A tryptophan on one of the target's helices sits beside a broad stretch of nonpolar strand residues, with proline-bearing loops nearby. This site belongs to START domain-containing protein 10, and the design set against it is a 65-residue minibinder.

Target sequence: MTRASILPDEEVFADFRRQCLSTENWLSKYNKNDMQVWIEIPPPNTAPKVHKIRCKMTIKDVSAATMYDVIHDGEYRKTWDPNMLESFDIARLSDNADVGYYSWNCPKPLKNRDVVTLRSWQVKDDEYIIINFSVKHPKHPTHSNLVRAVSILTGYYIKNTGPNSCTFIYLSQADPKGQSISKACSSL

Starting binder sequence: METLKEIVKKSKVFEAGDLLVFLIPTEKGFPRLLIISKEEFKKGEGVDESIDLEALYNAAMEEKK

Predicted structure:
């Protein structure tokens, strides 16, 4: 058995944190009322077709721990997200990683979506990070009525800015063709 | 859920490479974020990424003590 590369390590979390906090290579597209949205400015001659999108909210009346708990709890999400259809855990991989299934409604005439993701999280130094990416799972094949979404990397960075305030950053890199899947995770 | 036609009419839209990003206004909260590939938007296929920031914020406020 060779070294397992399926689970994100410290370097993956550090890189995600850097992307969330970087002031370089991001183009501002919206900055109003405590919310900012940027798109990635790709490097010359190496620009990927799948661009990253980053959204930051400055939240003045909710703590980072509370925001994190709400996002992390998949069962609770069914109670506040009216578009979620199904959500369930497939496997627990470690103390800070699992595999889950989610499906959600999309605006007509778009087909509804589902996804199978490996999710991992890290809480330290008053920073809360959740990242996820799509994986294949033999027992959860695609469904004819749903489009299987592919996330290259999606995640949240949340940090207290006071006892009841936080910065919330959402970062997403979705594959518009729906085909980028980590090969290291395909056996799950 | 609003239809895609209704969303297009009321949203701020911008491009991110092969993606379209919609910022959907809400009455008093954070806008909703909807991300769709240009190709899938033209074909009318599903949403690649979506997060309802208003619903998330409201859920967090209900959990708050």
């Amino acid at each position: 058995m060779t070294r397992a590369s399926i689970l994100p390590d410290e370097e993956v979390f550090a890189d995600f944190r850097r992307q969330c906090l970087s002031t370089e290579n991001w183009l501002s597209k919206y900055n109003k009322n405590d919310m900012q949205v940027w798109i990635e400015i790709p490097p010359p001659n190496t620009a990927p077709k799948v661009h990253k999108i980053r959204c930051k909210m400055t939240i003045k009346d909710v703590s980072a721990a509370t925001m994190y708990d709400v996002i992390h709890d998949g069962e609770y999400r069914k109670t506040w997200d009216p578009n979620m259809l199904e959500s369930f855990d497939i496997a627990r991989l470690s103390d800070n990683a699992d595999v889950g299934y989610y499906s959600w409604n999309c605006p007509k005439p778009l087909k509804n979506r589902d996804v199978v993701t490996l999710r991992s999280w890290q809480v330290k130094d008053d920073e809360y990070i959740i990242i996820n990416f799509s994986v294949k799972h033999p027992k959860h094949p695609t469904h004819s009525n749903l489009v299987r979404a592919v996330s290259i990397l999606t995640g949240y960075y949340i940090k207290n800015t006071g006892p009841n305030s936080c910065t919330f950053i959402y970062l997403s890199q979705a594959d518009p063709k729906g085909q980028s899947i980590s090969k290291a995770c395909s056996s799950l | 859920m609003e239809t895609l036609k209704e969303i297009v009419k009321k949203s701020k839209v911008f491009e991110a490479g092969d993606l379209l990003v919609f910022l959907i206004p809400t009455e008093k909260g954070f806008p909703r974020l909807l991300i769709i590939s240009k190709e899938e938007f033209k074909k009318g296929e599903g949403v690649d990424e979506s997060i309802d920031l208003e619903a998330l914020y409201n859920a967090a406020m209900e959990e708050k003590k």

Every structure and binding effect described here is computed, not measured. Each variant mutates the template, the best binder so far, which is initially the starting design.

Problem: Report the expected binding outcome of G46→A relative to the template.

Solution: It is likely comparable. This binder loop glycine only grazes target R113 and V147. Alanine's methyl group rests against V147, but the small nonpolar contact brings no evident gain, and the template stays.

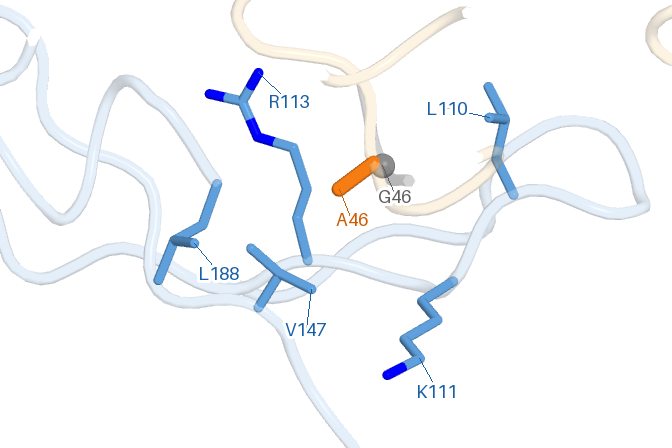
G46→A near target K111, R113 and V147, with the old side chain gray, the new one orange and target residues blue. Each close-up shows one of several predicted models, with close polar atoms joined by dashes; only those that persist from model to model count as bonds in the text.

Problem: Do A59→V and E63→R together make the binder less effective?

Solution: No, it is predicted to be equally effective. Both lie in the binder's third helix. Valine keeps alanine's contact with target W80 and touches V70 and Y76, but loses the backbone hydrogen bond to Y76. Arginine stays against Y76 and also reaches D69 and V70. The separate effects are unknown, and neither mutation is kept.

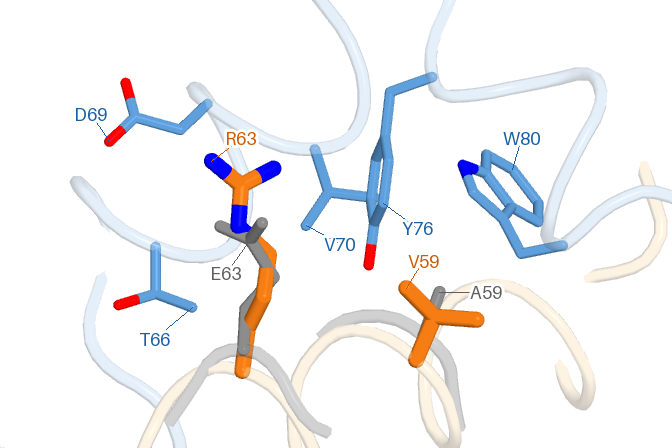
A59→V and E63→R beside target D69, V70, Y76 and W80.

Problem: Does the F30→Y variant outperform the template?

Solution: No, they are expected to perform alike. The binder's loop phenylalanine touches target D34, M35, M57 and I59, whereas the more polar tyrosine retains only M57. New hydrogen bonds elsewhere, to target K111 and S151, may offset the loss. Phenylalanine stays.

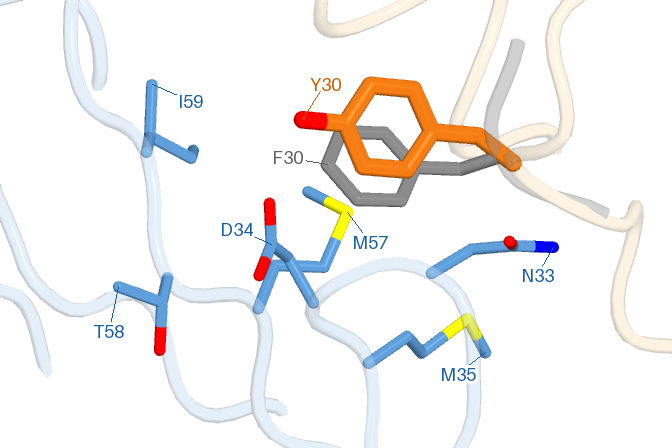
F30→Y with target D34, M35, M57 and I59.

Problem: How is D48→E expected to compare with the template?

Solution: Binding is likely similar. In the binder's fourth strand, aspartate makes only glancing contact with target W104, A149 and A174. The longer glutamate forms a salt bridge with target R113, but the cost of stripping water from the charges may cancel the benefit. The template is unchanged.

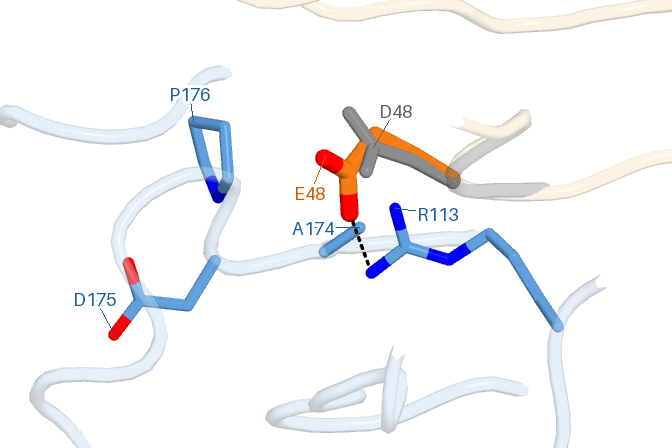
D48→E near target R113, A174 and P176.

Problem: Does D48→L render the binder less effective?

Solution: No, it is predicted to be far more effective. Leucine settles against target A174 and P176, where aspartate had little purchase. Binder S37 and G44 also gain hydrogen bonds to the backbone of target P176 and K111, respectively. Together with the glutamate result, this suggests that the position suits a nonpolar side chain better than an acid. This variant becomes the template.

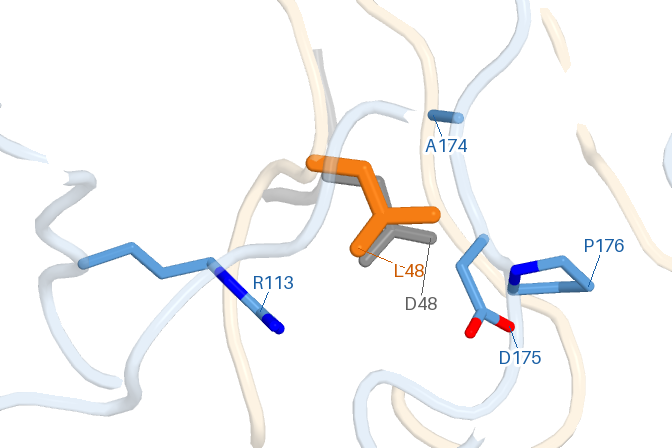
D48→L near target R113, A174 and P176.

Problem: Does the variant with L19→Y and M61→V outperform the template?

Solution: No, it is predicted to underperform by a wide margin. In the binder's second strand, leucine touches target P176. Tyrosine additionally reaches V50, H51, I53 and A174, hydrogen-bonding to the A174 backbone. In the third helix, valine largely gives up methionine's contacts with target D61 and V62. Hydrogen bonds to target P176 and W104 also disappear. Ring crowding or the shortened helix side chain could be responsible, and both mutations are dropped.

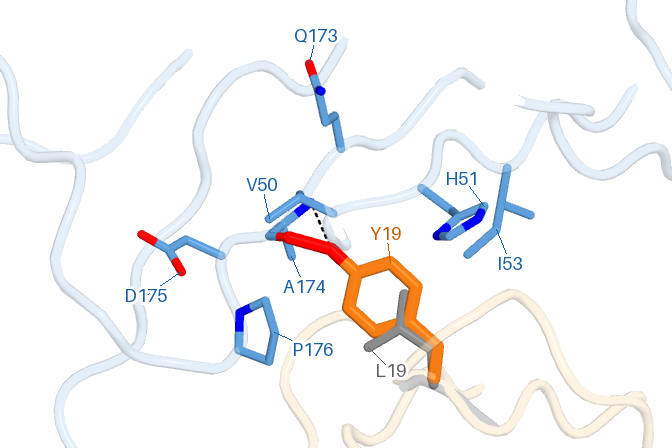
L19→Y among target V50, H51, I53, A174 and P176.

Problem: Report the expected outcome of G46→A on the template that now carries L48.

Solution: Binding is likely impaired. Here the binder's glycine makes backbone hydrogen bonds with target K111 and R113. Alanine merely leans on R113, and neighboring binder residues G44 and V47 lose hydrogen bonds too. Glycine may permit the backbone shape these bonds need, which would explain why the same mutation was harmless before it made them. Glycine stays.

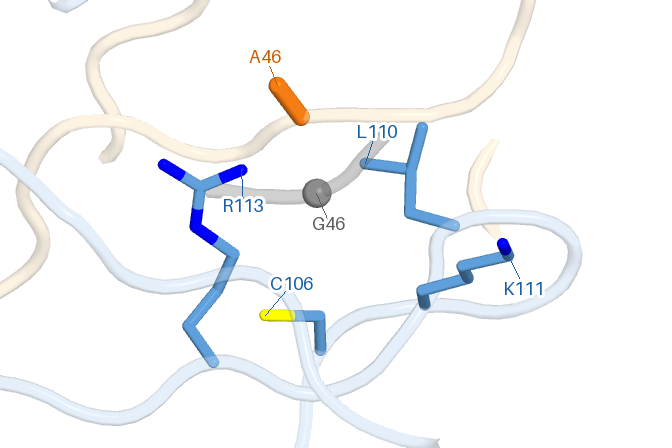
G46→A beside target L110, K111 and R113.

Problem: Does E39→Q make the binder less effective?

Solution: Yes, the prediction is weaker binding. In the binder's second helix, glutamate and glutamine both only skim target K177, so direct contacts explain little. Removing the charge may weaken a longer-range attraction to that lysine, and binder G46 and V47 lose hydrogen bonds to target K111 and W104. The mutation is discarded.

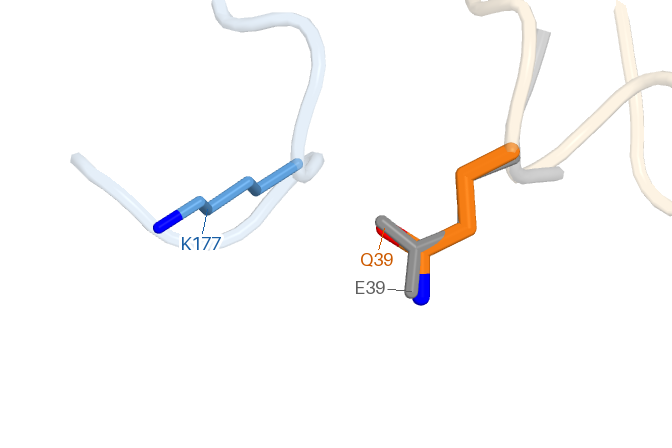
E39→Q near target K177.

Problem: Does the A16→G variant outperform the template?

Solution: No, it is expected to underperform. Alanine in the binder's first strand fits against target I39 and H51, while glycine scarcely reaches them. Losing the methyl group probably leaves a gap and loosens the strand. Alanine is retained.

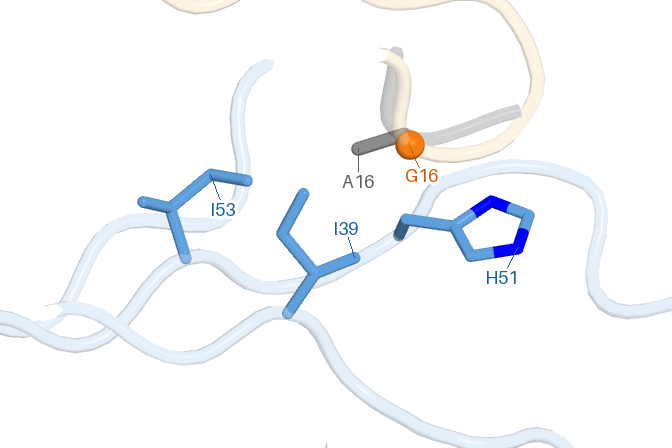
A16→G facing target I39, H51 and I53.

Problem: What binding outcome is expected from F14→R with R32→L?

Solution: Binding is likely much impaired. Phenylalanine in the binder's first strand covers target K29, V37 and I39, while arginine in its third strand only brushes target N83. The variant cannot be placed reliably, so its contacts are unknown. A positive charge beside a lysine and nonpolar residues is a plausible liability, but neither mutation is tested alone. Neither is kept.

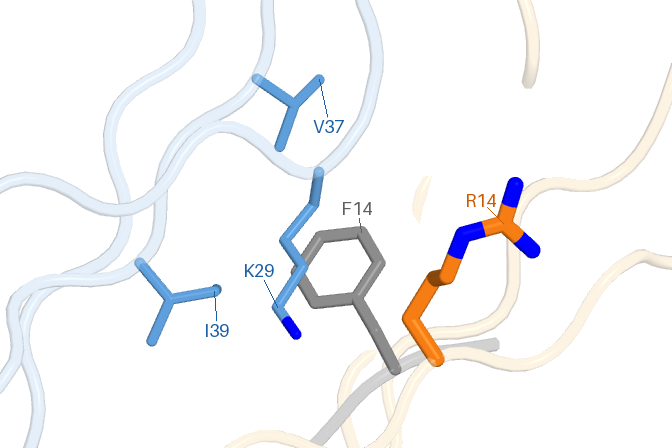
F14→R with target K29, V37 and I39.

Problem: Does V47→L render the binder less effective?

Solution: Yes, it is modelled as less effective. This binder loop valine touches target C106 and P107, and its backbone hydrogen-bonds to W104. Leucine keeps the side-chain contacts and adds L110, but its backbone bonds to R113 instead. Contacts with target P176 and V147 are lost elsewhere, suggesting that the longer side chain shifts the loop. Valine stays.

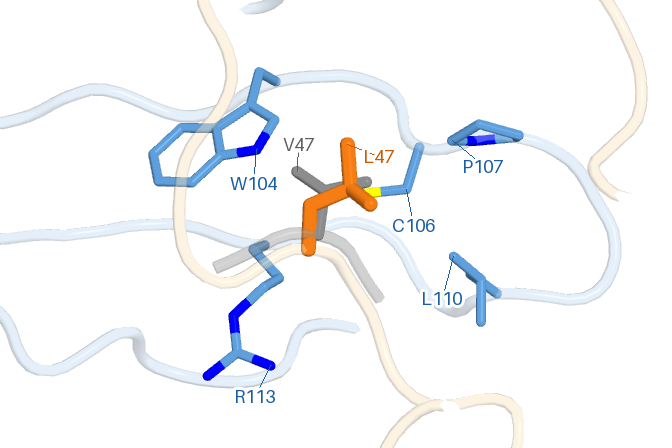
V47→L among target W104, C106, P107, L110 and R113.

Problem: Does the variant with T3→S and L53→F outperform the template?

Solution: Yes, it is predicted to outperform. Near the binder's N-terminus, threonine and serine alike hardly meet target P107 and K108. In the third helix, phenylalanine keeps leucine's contacts with target M35 and M57 and extends to C55 and Y170. An aromatic ring suits this sulfur-rich, nonpolar patch and may explain the gain, though no variant isolates it. Both mutations enter the template.

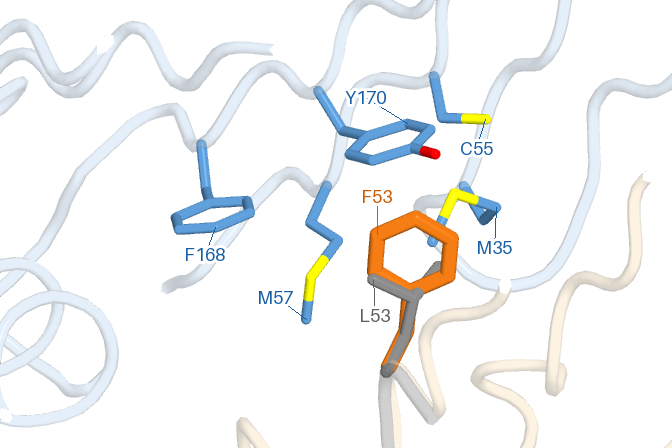
L53→F against target M35, C55, M57 and Y170.

Problem: Report the expected binding outcome of I36→M.

Solution: It is likely comparable to the template. Isoleucine in the binder's third strand falls just short of target L110, and the longer methionine reaches it. Other contacts shift both ways, with gains at target H51 and Y156 and losses at V147 and the P176 backbone. The template stands.

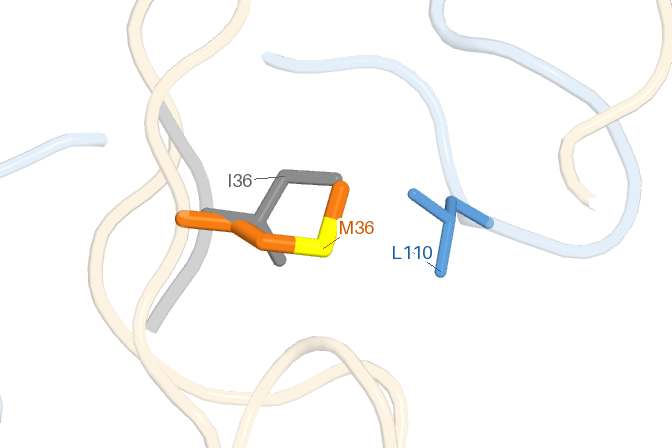
I36→M next to target L110.

Problem: Does E2→D make the binder less effective?

Solution: No, it is expected to be equally effective. Glutamate in the binder's N-terminal loop lies at the fringe of target P107 and K108, and aspartate only grazes P107. The charge is preserved and little contact is at stake. Glutamate remains.

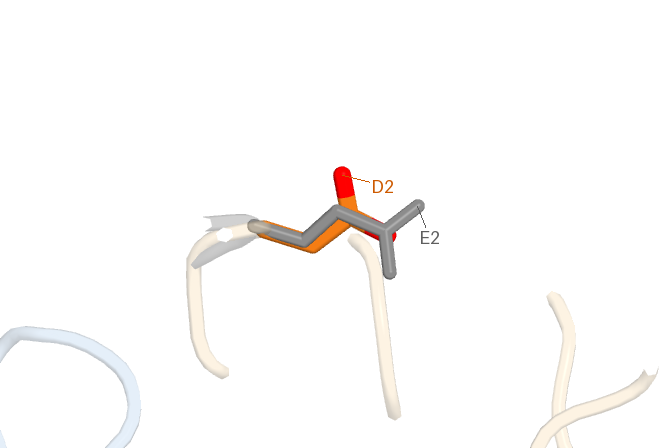
E2→D, with no target residue close enough to be drawn.

Problem: Does the V47→P variant outperform the template?

Solution: Yes, it outperforms in the prediction. In this template, the binder's valine touches target C106 and hydrogen-bonds through its backbone to W104. Proline preserves both interactions and adds P107. Its compact ring may steady the loop in a shape that the longer leucine disturbs. The mutation is carried forward.

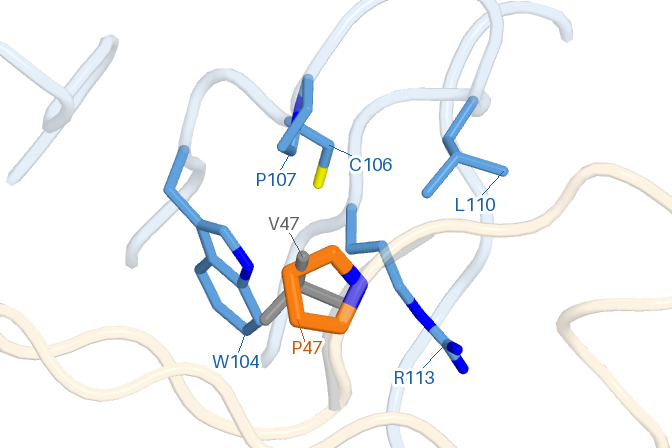
V47→P among target W104, C106, P107, L110 and R113.

The overall best design carries T3→S, V47→P, D48→L and L53→F, and is predicted to bind far better than the starting design, with a confidently modelled interface.

Final binder sequence: MESLKEIVKKSKVFEAGDLLVFLIPTEKGFPRLLIISKEEFKKGEGPLESIDFEALYNAAMEEKK

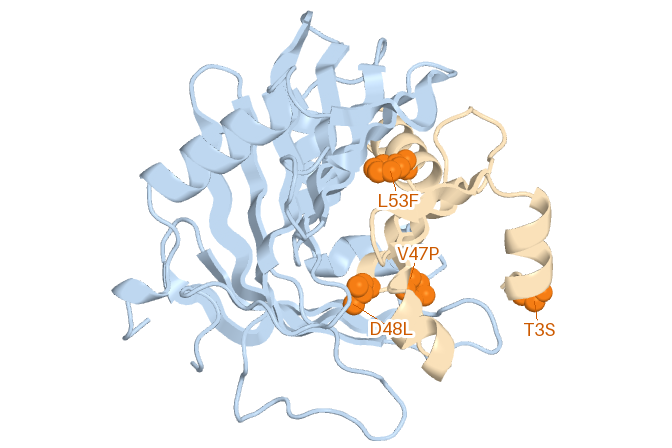
The final complex, with the target pale blue, the binder pale orange and side chains that differ from the start as orange spheres.

Against this target, the predictions favor broad nonpolar contact supported by backbone hydrogen bonds. At binder position 48 they prefer leucine to either acid, although its contacts with target A174 and P176 are not evident in the final model. The neighboring loop does best with G46, bonding to target K111 and R113, and a compact, rigid P47 against W104, C106 and P107.

On the target's strands, the favored design places F53 over M35, C55, M57 and Y170, and F14 and the small A16 against I39. Binder L56, never varied, sits among target M67, I71, W80 and F168. Binder E39 is best left acidic near target K177.

The predictions argue against alanine at binder position 46 once the loop is hydrogen-bonded, leucine at 47, glycine at 16, and the pairs L19→Y with M61→V and F14→R with R32→L. The substitutions tried at binder positions 2, 30, 36, 59 and 63 bring no expected gain, even where they add contacts.